The starting design is a 75-residue helical minibinder that lies across the β-strands of a phage tail protein from Micromonospora.

Target sequence: MTADGGVLDGFRIGYLPDGVGAEVSDFASEWEEVRFATRVWERQVPDGYRVDLRVHVLRGERLADLAALRDFLAGYHEGAPEGWLLNDFVHGEVAGLHDNAQAFWLVEPGVGVNVLVEPEMLDGAALLSIASAVVPEHG

Starting binder: MITIEEALAILSKSAKPTPEEFREAFIEAFQELGVSEEEAEEMYRDFVAENPGLGGEQAILAFLSALRRYLEENQ

Computed backbone of the complex, before any changes:
């Protein structure tokens, strides 16, 4: 039995690889009519803390489909949509998108999940393993 | 005195604050921890000097690190 990341806003974070930072912070926020429930994992470094992993559960009517979620996250992260190179992946029965630093998918209209890693600490395989194990807590 | 979680809630009202919103939230969070407005403003100026060009979520994350350090040093 591996330790997991607990429950965040109705989702179980079912897998954390070894070595993810032990300092955990939760917060709720809002931007552009989308509510965020966020969990951040940090490790201590000499001059403070550094983030290894973030999980956002995103709720808002504007998140109508995967393309809308992609455009929202492009604005949130200040990335250029045409310059943002994303690969397809499948999360359960739905399509998602990822690069080497983040993955996201739409659970249902109005509900998305975004998982982000620090690439120096967690590679793309770890990212996708974590993302694949973020599932609704019922089941 | 409020907890780190309560101070973080003040800071994170917006998931992507404007510079003005971030400054206001920064100062409010430290004032709720018992820092005078004058000291909080100086801390903000130091934070910006140490983190030039940070915005959006990255500024919030850098602030979380700063808040945690402050609480460790001022138990």
């Amino acid at each position: 039995m591996t330790a997991d990341g607990g429950v965040l806003d109705g989702f179980r974070i079912g897998y954390l690889p070894d070595g993810v930072g032990a300092e955990v912070s939760d917060f709720a926020s809002e931007w552009e009519e989308v509510r965020f429930a966020t969990r951040v994992w940090e490790r201590q470094v000499p001059d403070g803390y550094r983030v290894d992993l973030r999980v956002h559960v995103l709720r808002g009517e504007r998140l109508a489909d995967l393309a809308a979620l992609r455009d929202f996250l492009a604005g949130y992260h200040e990335g250029a949509p045409e310059g943002w190179l994303l690969n397809d992946f499948v999360h359960g029965e739905v399509a998602g998108l990822h690069d080497n630093a983040q993955a996201f998918w739409l659970v249902e209209p109005g509900v998305g999940v975004n998982v982000l890693v620090e690439p120096e600490m967690l590679d793309g395989a770890a990212l996708l393993s974590i993302a694949s194990a973020v599932v609704p807590e019922h089941g | 005195m409020i907890t780190i979680e309560e101070a973080l809630a003040i800071l994170s009202k917006s998931a992507k604050p404007t510079p003005e919103e971030f400054r206001e939230a920064f100062i409010e969070a430290f004032q709720e921890l018992g820092v005078s407005e004058e000291e909080a403003e100086e801390m903000y100026r130091d934070f910006v000097a140490e983190n030039p060009g940070l915005g959006g979520e990255q500024a919030i994350l850098a602030f979380l690190s700063a808040l945690r350090r402050y609480l460790e040093e001022n138990q």

The binder's fourth helix runs along the strands, with Leu61 and Leu64 between the salt bridges made by Glu57 and Arg68. Its first helix rests against target Phe27, and the following loop pairs with the backbone of target Glu30 and reaches Tyr76 on a target helix. All structures and binding changes described here are computed, not measured. Each mutant is made from, and compared with, the best design so far, called the working design.

Ala15Asp is predicted to be, in brief, far worse. In the binder's loop, Ala15 nestles against target Phe36 and Tyr76 while its backbone hydrogen-bonds to Glu30 and Tyr76. The mutant cannot be placed reliably, plausibly because a carboxylate is costly to bury among aromatic rings.

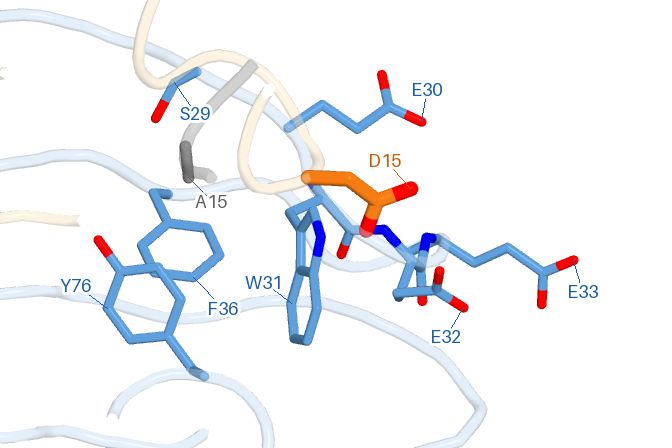
Ala15Asp overlaid on the earlier pose, with the old side chain gray, the new one orange, and target residues, including Phe36 and Tyr76, blue. The close-ups each come from a single predicted structure, whose polar contacts are dashed; some don't hold up in repeat predictions, and the text doesn't count them.

Put simply, Ala15Met is expected to make the binder stick less tightly. Methionine keeps target Tyr76 and reaches Phe27, Ser29 and Trp31, but leaves Phe36, and binder residues 13 and 15 both lose their backbone bonds to target Glu30. The added bulk seems to displace the loop.

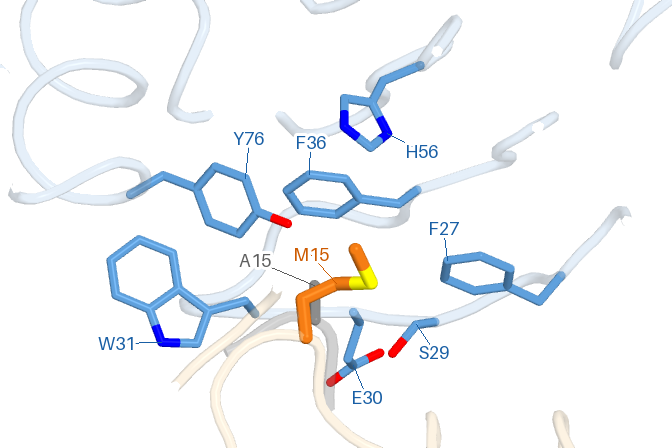
Ala15Met near target Phe27, Glu30, Trp31 and Tyr76.

For Ser12Ala, predicted affinity is higher. Both side chains lie against target Phe27 from the first helix, and binder Arg68 gains packing with target Glu23. Removing a hydroxyl probably suits the nonpolar ring. This mutant becomes the working design.

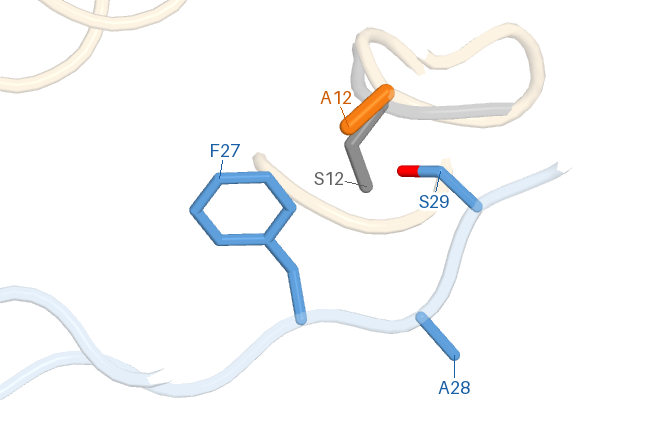
Ser12Ala beside target Phe27, Ala28 and Ser29.

Should Leu8Tyr be adopted, the target is expected to be held far more weakly. Tyrosine retains leucine's contact with target Phe27 and adds Ser25, so the contacts alone do not explain the loss. The rigid ring may fit less well on this face of the first helix.

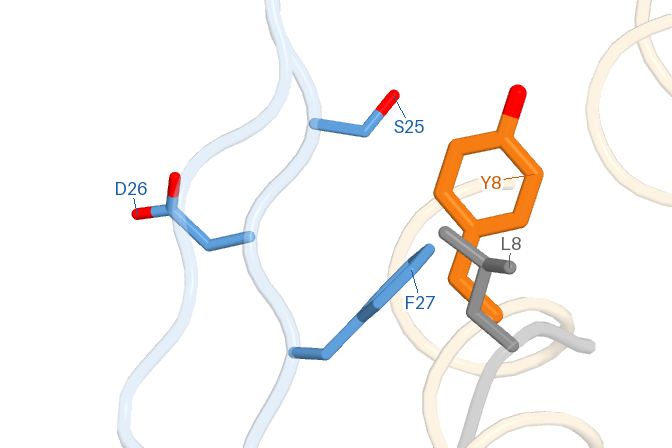
Leu8Tyr beside target Ser25, Asp26 and Phe27.

Against the working design, Glu57Met is modelled as far weaker. Glu57 forms a salt bridge with target Arg54 and hydrogen bonds with His56 and Tyr76. Methionine cannot reproduce this polar network, which may be why no dependable binding arrangement emerges.

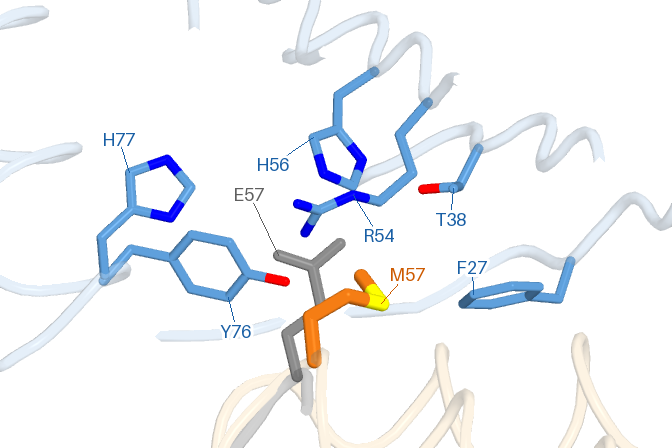
Glu57Met overlaid on the earlier pose, near target Arg54, His56 and Tyr76.

In a word, the prediction for Glu72Arg is neutral. Late in the fourth helix, glutamate leans on target Tyr49 and hydrogen-bonds to it, whereas arginine only grazes Tyr49 and Gln44. That bond appears dispensable, and the working design is unchanged.

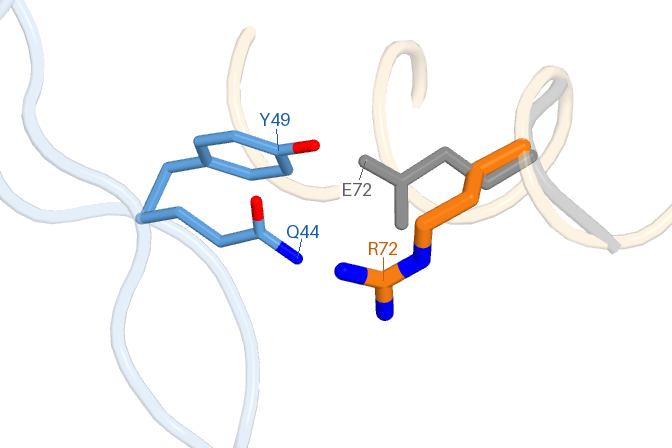
Glu72Arg near target Gln44 and Tyr49.

Thr18Ser is predicted to leave the binder sticking much as before. Neither residue makes lasting contact with the target from this loop position, so the lost methyl group apparently matters little. The mutant is set aside.

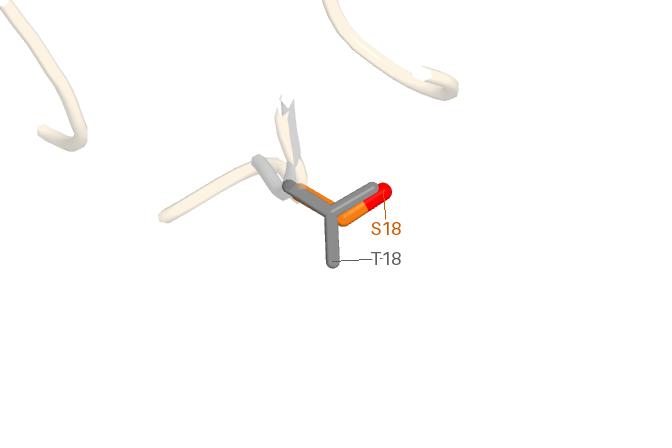
Thr18Ser, with no target residue close enough to be drawn.

With Lys16Gln, computed affinity is far lower. This loop lysine lies along target Trp31 and Tyr76, hydrogen-bonds to the Gly75 backbone and forms a salt bridge with Glu78. The mutant has no trustworthy placement, suggesting that the shorter, neutral glutamine lacks the necessary reach or charge.

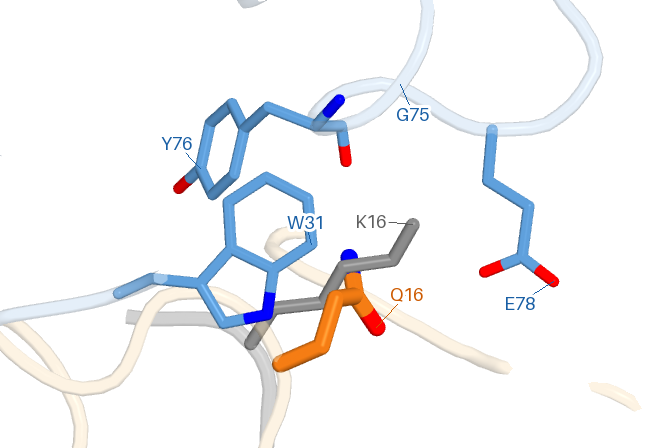
Lys16Gln overlaid on the earlier pose, near target Trp31, Gly75, Tyr76 and Glu78.

If Glu57Asp is adopted, the predicted hold on the target is far weaker. Aspartate keeps the charge but is one methylene shorter, and the modelled complex becomes uncertain. Taken with the methionine result, this suggests that engaging target Arg54, His56 and Tyr76 takes both a carboxylate and sufficient length.

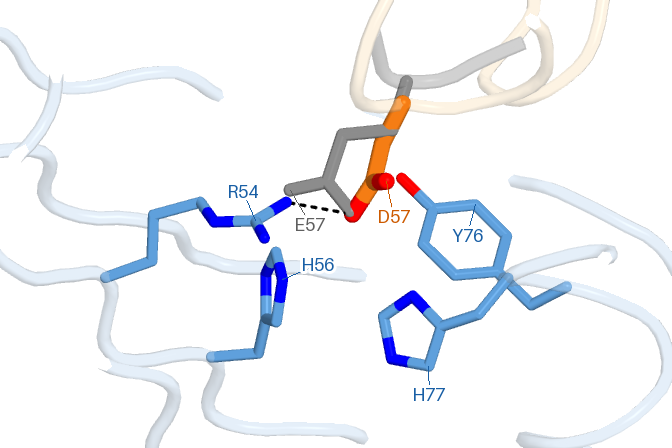
Glu57Asp near target Arg54, His56, Tyr76 and His77.

Relative to the working design, Leu8Glu/Glu57Ser/Ile60Met/Leu64Phe is computed to bind far more weakly. Binder Leu8 and Ile60 normally touch target Phe27, while Leu64 covers target Ser25, Val40 and Glu42. No reliable complex shows what replaces these contacts. Losing the binder's Glu57 network is a likely contributor, but the four effects cannot be separated.

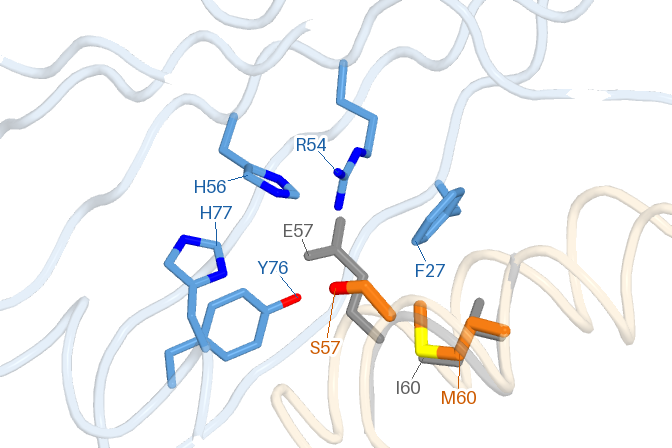
Glu57Ser and Ile60Met overlaid on the earlier pose, near target Phe27, Arg54 and Tyr76.

The computed verdict on Gly55Glu, in a word, is better. The loop glycine has no persistent target contact, and the glutamate lies near target Glu78, where like charges should repel. The contacts do not explain the gain, though an effect on loop conformation is possible. Gly55Glu joins Ser12Ala in the working design.

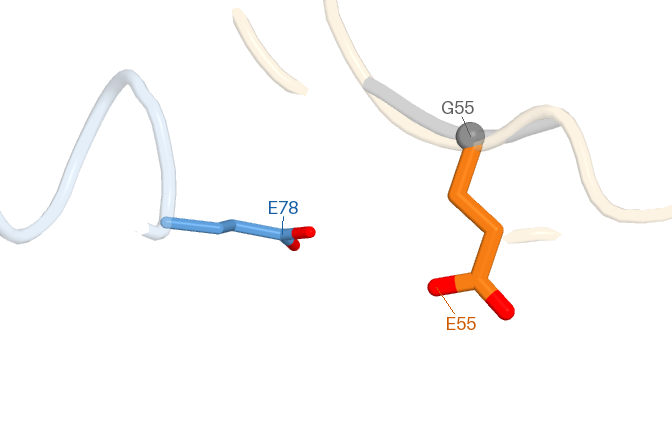
Gly55Glu near target Glu78.

Simply put, Leu61Glu is predicted to make the binder stick far less tightly. Leucine sits against target Val40, Val51 and Arg54, whereas the mutant finds no convincing position. Burying a charge beside two valines probably costs more than the nearby arginine can repay.

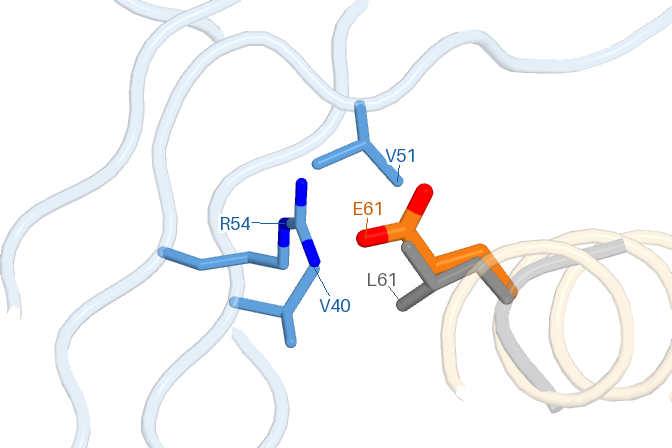
Leu61Glu overlaid on the earlier pose, near target Val40, Val51 and Arg54.

For Glu5Phe/Ala12Ile/Ala15Met/Ser65Asn, modelled affinity is far lower. In the working design, Glu5 brushes target Asp26, Ser65 hydrogen-bonds to the backbone of target Tyr49, and both alanines combine aromatic contacts with backbone hydrogen bonds. The mutant's placement is uncertain. Crowding at the alanine sites is plausible, although only Ala15Met has been tested alone.

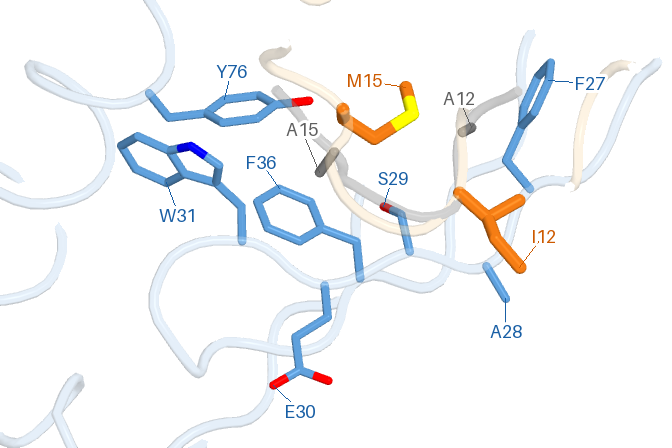
Ala15Met and Ala12Ile near target Phe27, Glu30, Phe36 and Tyr76.

Should Leu11Val/Thr18Ser/Glu32Ala/Glu72Arg be adopted, the target is expected to be held more tightly. Binder positions 11 (first helix), 18 (loop) and 32 (second helix) make no sustained target contact before or after. Arg72 again gives up the hydrogen bond to target Tyr49, while binder Arg68 gains one to the backbone of target Val24. Thr18Ser and Glu72Arg were each neutral earlier, so the gain may arise indirectly from the other two or from the combination. All four are carried forward.

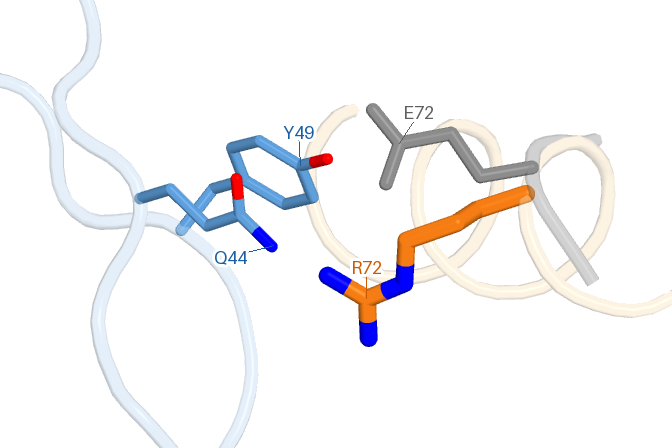
Glu72Arg in the combined mutant, near target Gln44 and Tyr49.

Against this working design, Ala12Lys is predicted to be far weaker. Lysine still touches target Phe27, but the backbone hydrogen bond to target Ser29 gives way to a bond with the Asp26 backbone. Binder Leu64 also comes into contact with Phe27. A long, charged side chain may unsettle the close approach that alanine allows.

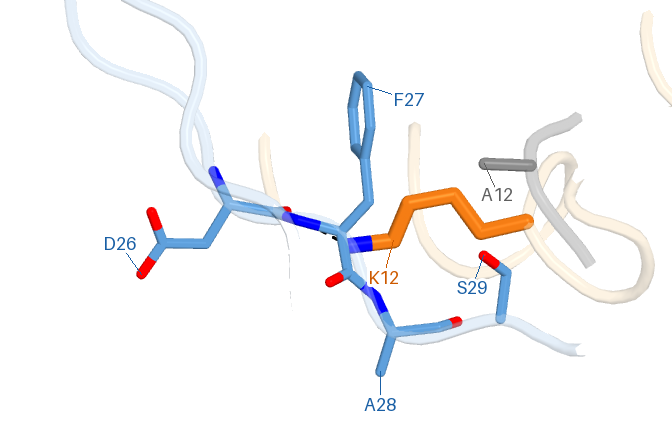
Ala12Lys beside target Asp26, Phe27 and Ser29.

Ala15Leu is, in short, far worse by computation. Leucine keeps target Phe36 and Tyr76 and adds Phe27 and Ser29, but loses the backbone bonds to Glu30 and Tyr76. Binder Lys16 also loses its bond to target Gly75. As with methionine, extra packing seems to come at the expense of the loop's hydrogen bonds.

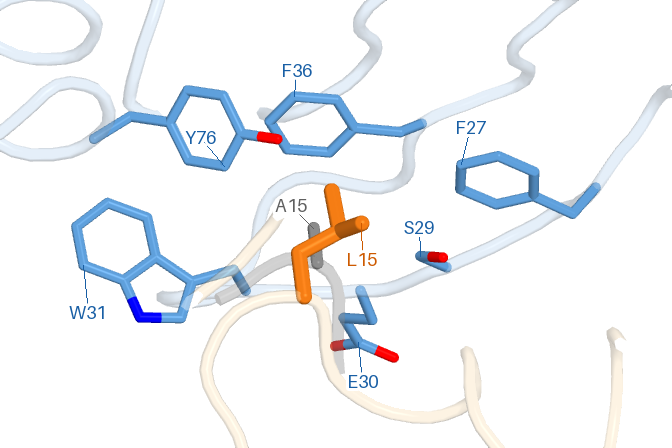
Ala15Leu near target Phe27, Glu30, Phe36 and Tyr76.

The best design overall is Leu11Val/Ser12Ala/Thr18Ser/Glu32Ala/Gly55Glu/Glu72Arg. Its interface is confidently modelled, and it is predicted to bind far better than the starting design.

Final sequence: MITIEEALAIVAKSAKPSPEEFREAFIEAFQALGVSEEEAEEMYRDFVAENPGLEGEQAILAFLSALRRYLRENQ

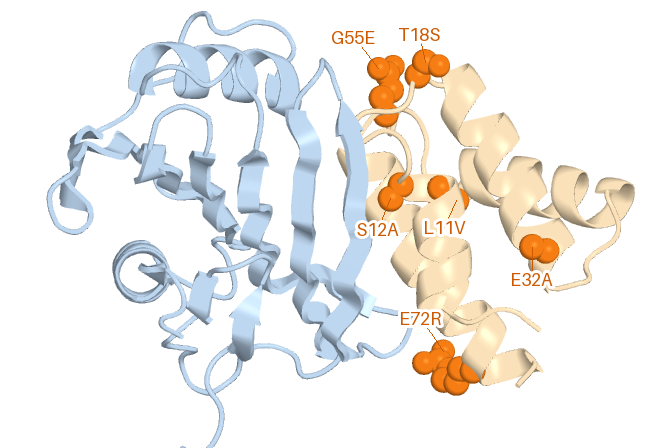
The whole final complex, with the target pale blue, the binder pale orange, and side chains that differ from the start as orange spheres.

For this target, the predictions favor alanine at binder positions 12 and 15, where small side chains appear to let the backbone approach target Ser29 and Glu30. They favor Lys16 alongside target Trp31 and Tyr76, and a full-length glutamate at position 57 for target Arg54, His56 and Tyr76. Aliphatic side chains suit the strands, with Leu8 against target Phe27 and Leu61 over target Val40 and Val51. Binder Ile60 and Leu64 extend that packing, and Ser65, Arg68 and Arg69 add polar contacts, though none of these five is tested alone.

The changes to avoid, by prediction, are bulk or charge at binder positions 12 and 15, tyrosine at 8, a carboxylate at 61, glutamine at 16, and a shorter or uncharged residue at 57. The computed results favor preserving this core and varying its periphery, where positions 18 and 72 tolerate substitution and gains can appear without an obvious new contact.